# Tuning a minibinder against ribosomal protein uS10

The starting design is an 88-residue minibinder that rests its first and fourth helices on uS10, a protein of the bacterial small ribosomal subunit.

Target: MATKVPKKTKTSSKAKAAEEATAKLRIRVMAYESKILDLSVKQIIDTALRYDAKIQGPIPLPTEIKKYTVNRAAFVYKNAREQFEMRIHKRLIDILNPSAKVIEALTNMSLPSGVNIDVKMI

Starting binder: DEEEDEDSASEAFRMFKLILALKMKIYAQNNGMSPSELESLLAQLKRAGSPEEAIRWFASKFGDGDEVREAYRRIRAYIAAADEDEDD

This is the structural model for those sequences.
Amino acid sequence: MATKVPKKTKTSSKAKAAEEATAKLRIRVMAYESKILDLSVKQIIDTALRYDAKIQGPIPLPTEIKKYTVNRAAFVYKNAREQFEMRIHKRLIDILNPSAKVIEALTNMSLPSGVNIDVKMI
Amino acid sequence: DEEEDEDSASEAFRMFKLILALKMKIYAQNNGMSPSELESLLAQLKRAGSPEEAIRWFASKFGDGDEVREAYRRIRAYIAAADEDEDD
């Protein structure tokens, strides 16, 4: 008689023991120019701090480097094969337990051009 | 005694709508959505009368229904926990 041992699932059940009710607003900011990126990050942080938000960051994420080799049509120019690189600078900002006032302020904030922003609620 | 659950739920719903509005503004910037289209979407969101209505509407426009439903659940739980500490 193969008696199945009761599943040792305590690990999985306990792992989902609910963390207390928290909400985290995760903001990823990306730009091709680090100066614009840093200004945008500062604006976001200043806005959140104005309303006493708890912030983690800005955390620099690895710069993404994309290299392109341009295959020019055969011209007379000697630099027909050139490599170009584009650097995508990234920052991560977490706003812990954001209040409605913080989110309203961020919604009313003028988003800078030249940055790509991604927002996720965790 | 008069209302605290309604105030808490109303606060959660208002915060939820603000988060959806923020996500839509970010989406518009990232994808080149016209300002008039964004304003129309924001107006539609503002007319949502319940969290379920807002979630269904957002999912129909953006396809993120499970994510935004979880976001609402987290906001609701967060604000409810703050009400329990309201004695402070």
């Amino acid at each position: 008689m193969a008696t199945k041992v009761p599943k040792k699932t305590k690990t999985s059940s306990k792992a989902k023991a609910a963390e207390e009710a928290t909400a985290k607003l995760r903001i990823r900011v990306m730009a091709y120019e680090s100066k614009i990126l840093d200004l945008s990050v500062k604006q976001i942080i200043d806005t959140a701090l104005r309303y006493d938000a708890k912030i983690q960051g800005p955390i620099p994420l690895p710069t993404e480097i994309k290299k392109y080799t341009v295959n020019r049509a055969a011209f007379v120019y000697k630099n027909a094969r050139e490599q170009f690189e584009m650097r995508i600078h990234k920052r991560l900002i977490d706003i812990l337990n954001p209040s409605a006032k913080v989110i309203e302020a961020l919604t009313n904030m003028s988003l800078p051009s030249g940055v790509n922003i991604d927002v996720k609620m965790i | 005694d008069e209302e605290e659950d309604e105030d808490s739920a109303s606060e959660a719903f208002r915060m939820f709508k603000l988060i959806l509005a923020l996500k839509m503004k970010i989406y518009a910037q990232n994808n080149g959505m016209s300002p008039s289209e964004l304003e129309s979407l924001l107006a539609q969101l503002k007319r949502a009368g319940s969290p379920e209505e807002a979630i269904r509407w957002f999912a129909s426009k953006f396809g993120d229904g499970d994510e935004v439903r979880e976001a609402y659940r987290r906001i609701r739980a967060y604000i409810a926990a703050a009400d329990e500490d309201e004695d402070d």

Binder helix 1 lays M15, L18, I19, L22 and I26 across a target helix and strand, including I103, L106, I117 and V119. Its K23, K25, Q29 and N30 hydrogen-bond to the target backbone. Helix 4 covers target N97, M121 and I122. All structures and effects on binding here come from calculation, not experiment.

## Round 1

The binder takes L to A at position 18, L to P at 22, R to D at 74 and A to L at 81. The predicted loss is large, and the variant cannot be docked reliably. Both original leucines lie against the target helix, and proline tends to break a helix, so position 22 is a plausible but unisolated cause.

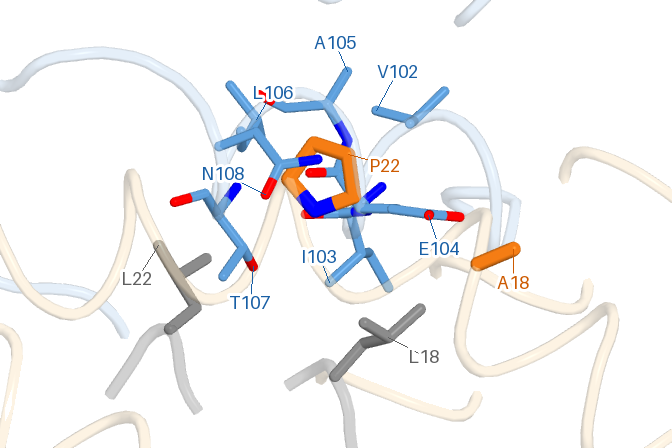
L18A and L22P are overlaid on the earlier pose near target I103, L106 and T107, with old side chains gray, new ones orange and target residues blue. These views use one predicted model apiece and draw its polar contacts as dashes; the description keeps to bonds found in a majority of the models.

## Round 2

I to K at position 26 is strongly disfavored by the calculation. The isoleucine sits against target I117 and V119, while the lysine variant has no dependable placement. Burying a charge against this greasy patch is probably too costly.

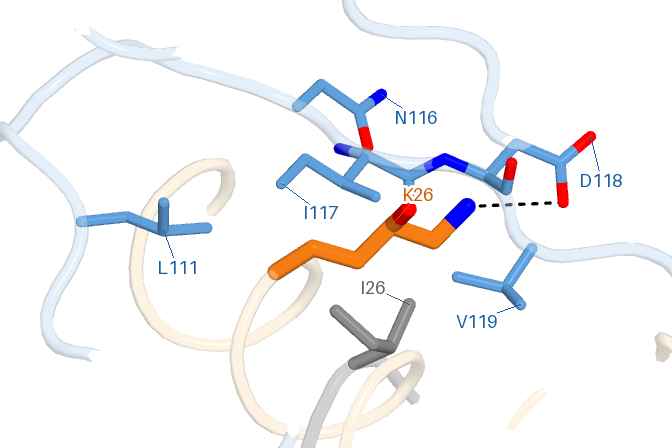
I26K is shown with target L111, I117 and V119.

## Round 3

K to E at position 25, together with I to K at 26, scores far below the baseline. The binding mode is again uncertain. Binder K25 donates a hydrogen bond to the backbone of target T107, which glutamate cannot do, but K26 alone already gives a large predicted loss.

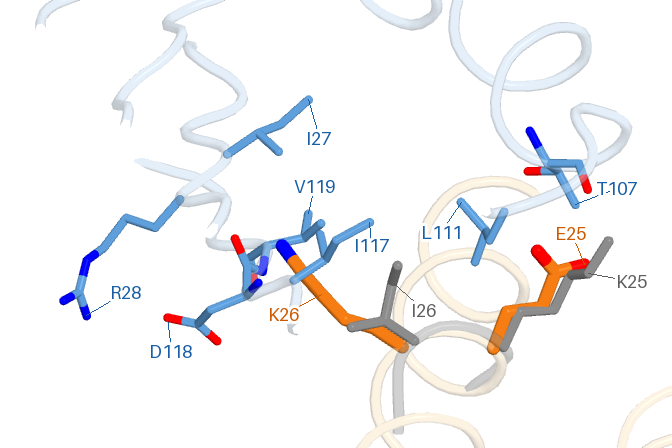
K25E and I26K are overlaid on the earlier pose near target T107, I117 and V119.

## Round 4

G in place of K at position 23 makes a poorer predicted binder, with no trustworthy pose. Glycine removes the side chain that bonds to the backbone of target V119, and may also loosen helix 1.

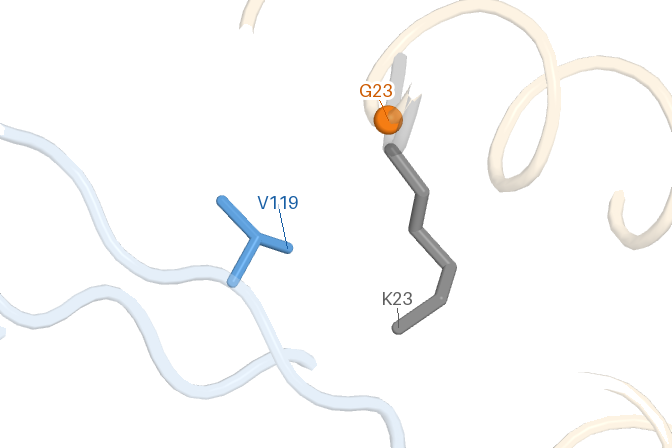
K23G is shown beside target V119.

## Round 5

Y to L at position 78 gives a predicted gain and becomes the baseline. Leucine keeps the tyrosine's contact with target N97 and adds target A23. A smaller aliphatic side chain seems to fit better between them.

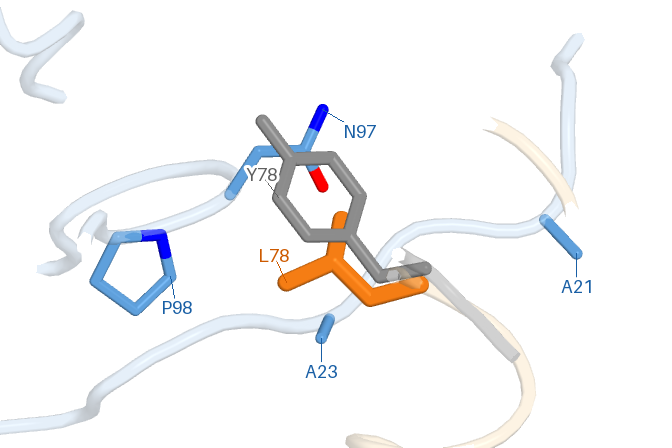
Y78L is shown with target A23, N97 and P98.

## Round 6

With I to Y at position 19 and A to R at 77, the predicted effect is strongly positive, and both mutations carry forward. In the baseline, I19 touches target L25 and I103. Tyrosine keeps target L25, trades I103 for K120 and M121, and hydrogen-bonds to the M121 backbone.

Binder R77 only grazes target T22, where alanine had no lasting contact. Elsewhere, binder N30 and L78 gain packing on target N116 and P98, respectively. The tyrosine looks like the main contributor, though it is not tested alone.

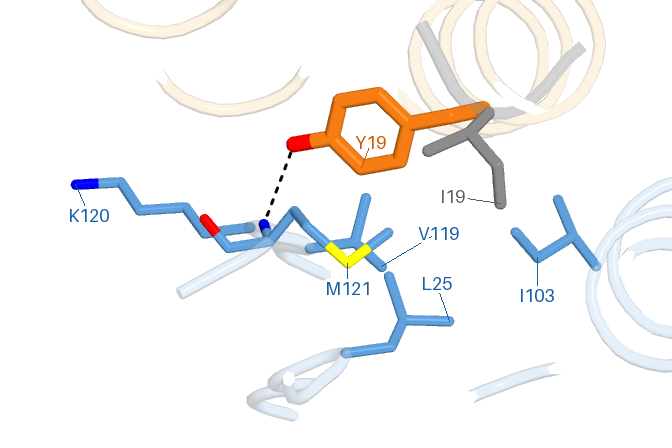
I19Y is shown with target L25, I103, K120 and M121.

## Round 7

Next come L to R at position 18, L to F at 78, E to D at 84 and D to I at 88. The set scores below the baseline. R18 retains the leucine's contacts and adds a salt bridge to target E104. F78 picks up target A21 and T22 but loses P98, while positions 84 and 88 stay off the target. These contacts offer no clear explanation for the drop.

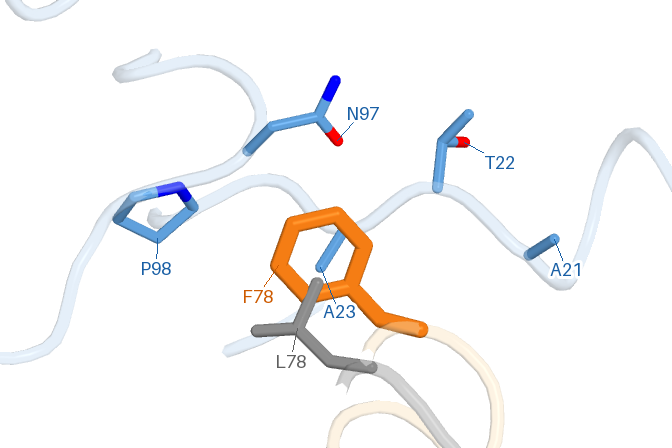
L78F is shown with target A21, T22, A23, N97 and P98.

## Round 8

M to L at position 15, I to T at 26, A to D at 71 and R to V at 74 are jointly favored by the calculation and enter the baseline. L15 keeps target A100 and I103 but leaves S99. T26, branched like isoleucine and uncharged, still meets target I117 and V119. D71 adds a backbone hydrogen bond at target M121, and V74 adds target A23 to its contacts with M121 and I122.

Meanwhile, binder Y19 shifts its hydrogen bond from target M121 to V119, and binder L18 and E67 lose packing on target I103 and K120, respectively. No single mutation can take the credit.

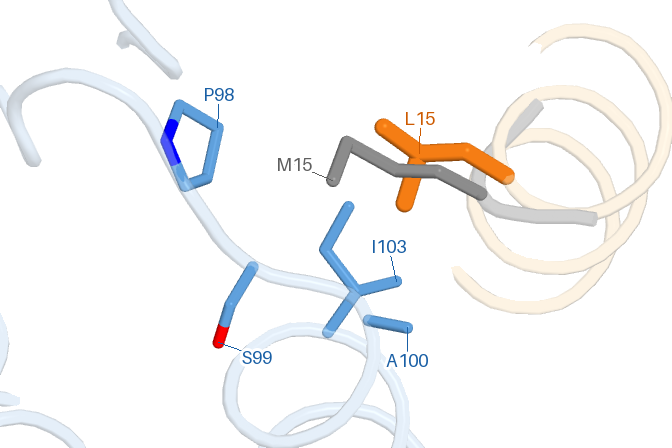
M15L is shown with target S99, A100 and I103.

## Round 9

S to E at position 36 scores level with the baseline, which stays. Neither side chain at this helix 2 site holds a contact with the target.

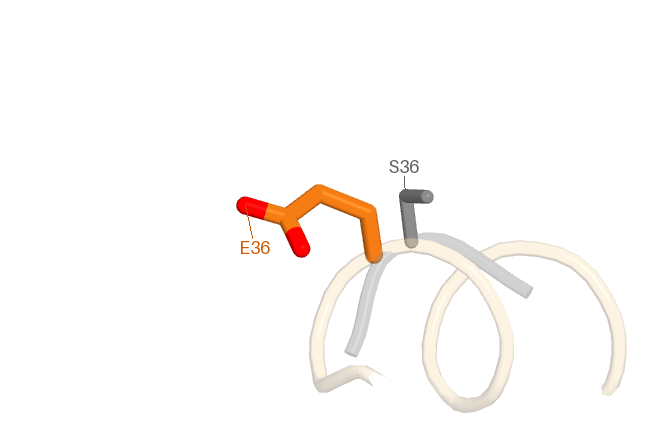
S36E is shown with no target residue close enough to draw.

## Round 10

The prediction hardly moves for A to S at position 12 plus D to Q at 88, and neither is kept. Both sites remain outside the interface.

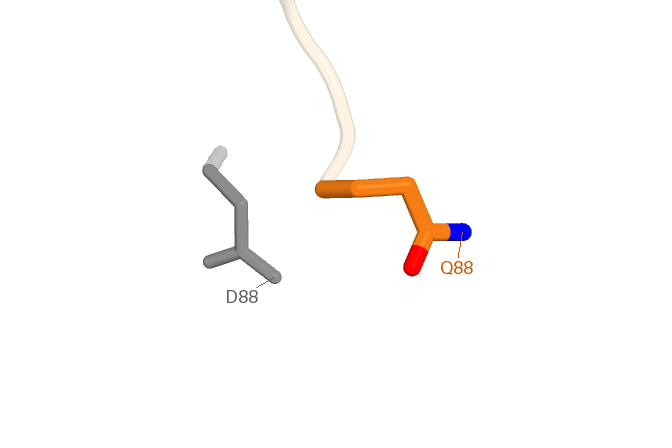
D88Q is shown with the old binder overlaid on the new pose and no target residue nearby.

## Round 11

Q to R at position 29 is neutral in the calculation, so glutamine stays. Both residues hydrogen-bond to the backbone of target P112 and V115, and arginine also bonds to and leans on L111. The cost of ordering a longer, charged side chain may offset those additions.

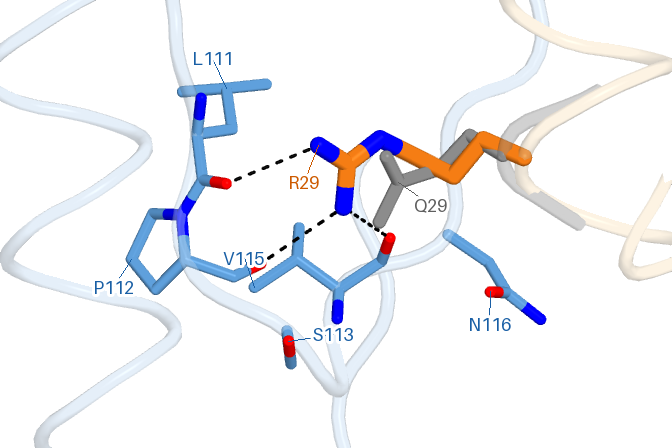
Q29R is shown near target L111, P112 and V115, with the old binder overlaid on the new pose.

## Round 12

D to L at position 85 brings no clear predicted change and is dropped. The aspartate has no persistent partner, and leucine merely brushes target K14, probably burying little surface.

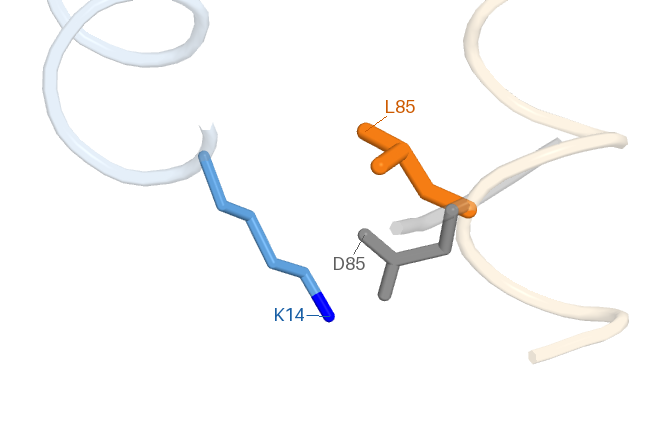
D85L is shown beside target K14.

## Round 13

I to V at position 75 scores about the same as the baseline, which is retained. Both residues rest on target M121, so the extra methyl group appears dispensable.

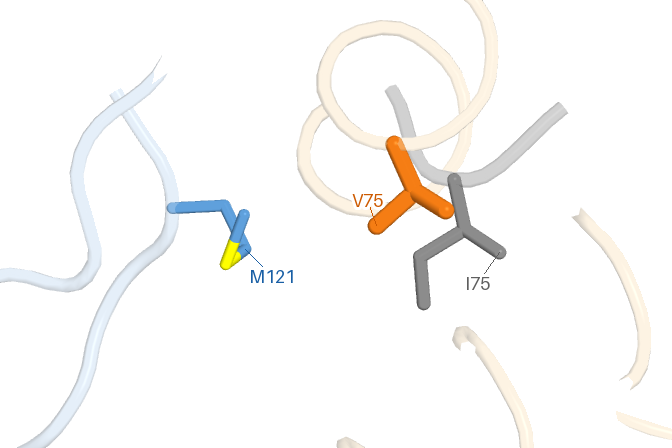
I75V is shown beside target M121.

## Round 14

L to D at position 18 with N to L at 30 produces a predicted loss. Aspartate gives up close packing on target A100 and E104, and may be repelled by the latter. L30 scarcely reaches target N116 and cannot make the asparagine's hydrogen bond to the I117 backbone. Either mutation could be responsible.

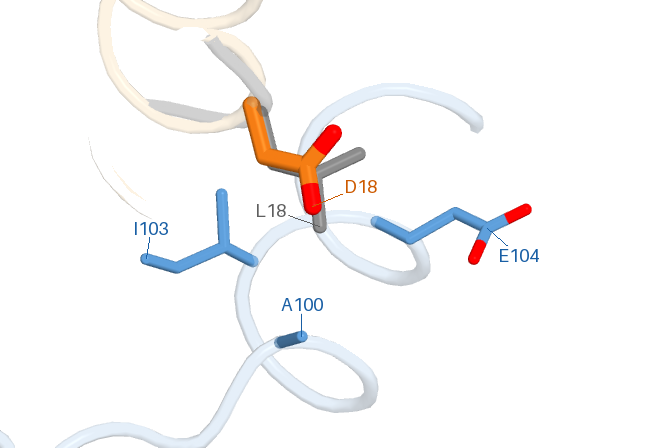
L18D is shown with target A100, I103 and E104.

## Round 15

For E to M at position 67, the predicted effect is negligible, and the baseline stands. Glutamate only skims target V119 and K120, so little seems lost when methionine makes no regular contact.

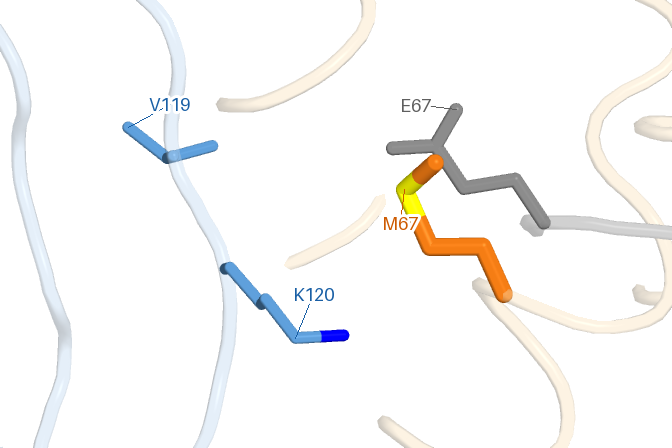
E67M is shown with target V119 and K120.

## Round 16

Y to F at position 19, N to L at 30, E to D at 67 and I to L at 75 together yield a poorer predicted binder. F19 packs like tyrosine but lacks the hydroxyl that bonds to target V119, and L30 again forfeits the bond to target I117. D67 stays marginal and L75 still meets target M121. The lost backbone bonds are the likeliest cause, although neither is isolated.

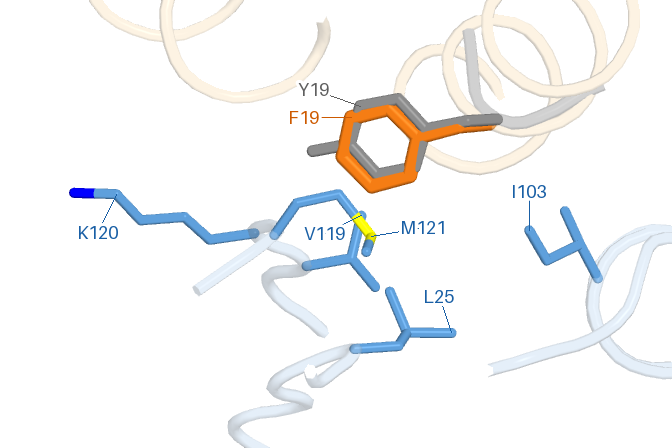
Y19F is shown with target L25, V119, K120 and M121.

## What this target wants from a binder

The best design is the round 8 baseline, carrying the mutations from rounds 5, 6 and 8. It is a far better predicted binder than the start, with a confidently modelled interface.

Final binder: DEEEDEDSASEAFRLFKLYLALKMKTYAQNNGMSPSELESLLAQLKRAGSPEEAIRWFASKFGDGDEVREDYRVIRRLIAAADEDEDD

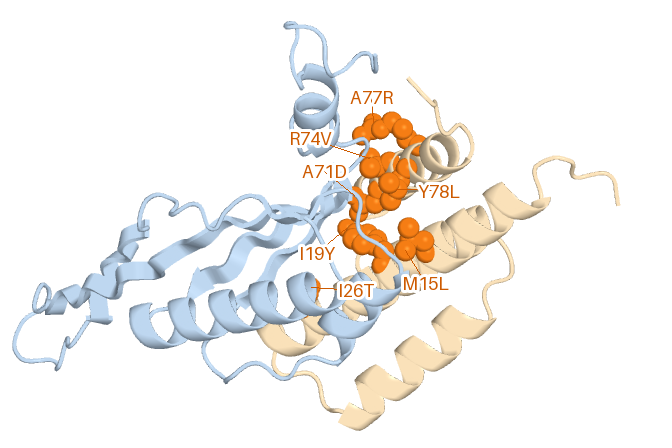
The final complex shows the target in pale blue, the binder in pale orange and side chains changed from the start as orange spheres.

The predictions favor a helix with leucines at binder positions 15, 18 and 22 against the target helix spanning A100 to T107. Position 26 suits an uncharged, branched residue over target I117 and V119. Around this core, they favor polar groups that reach the target backbone: binder Y19 and K23 to V119, K25 to T107 and M109, Q29 to P112 and V115, and N30 to I117.

On helix 4, the preferred design has aliphatic residues at 74, 75 and 78 covering target A23, N97, M121 and I122, with D71 and R77 bonding to the backbone of target M121 and T22.

The clearest things to avoid are lysine at binder position 26 and glycine at 23. Proline at 22, charge at 18, and loss of the polar groups at 19 and 30 are suspect, but appear only in combinations. Mutations at 12, 36, 67 and the binder's tail offer no predicted gain, and extra contacts alone do not guarantee one.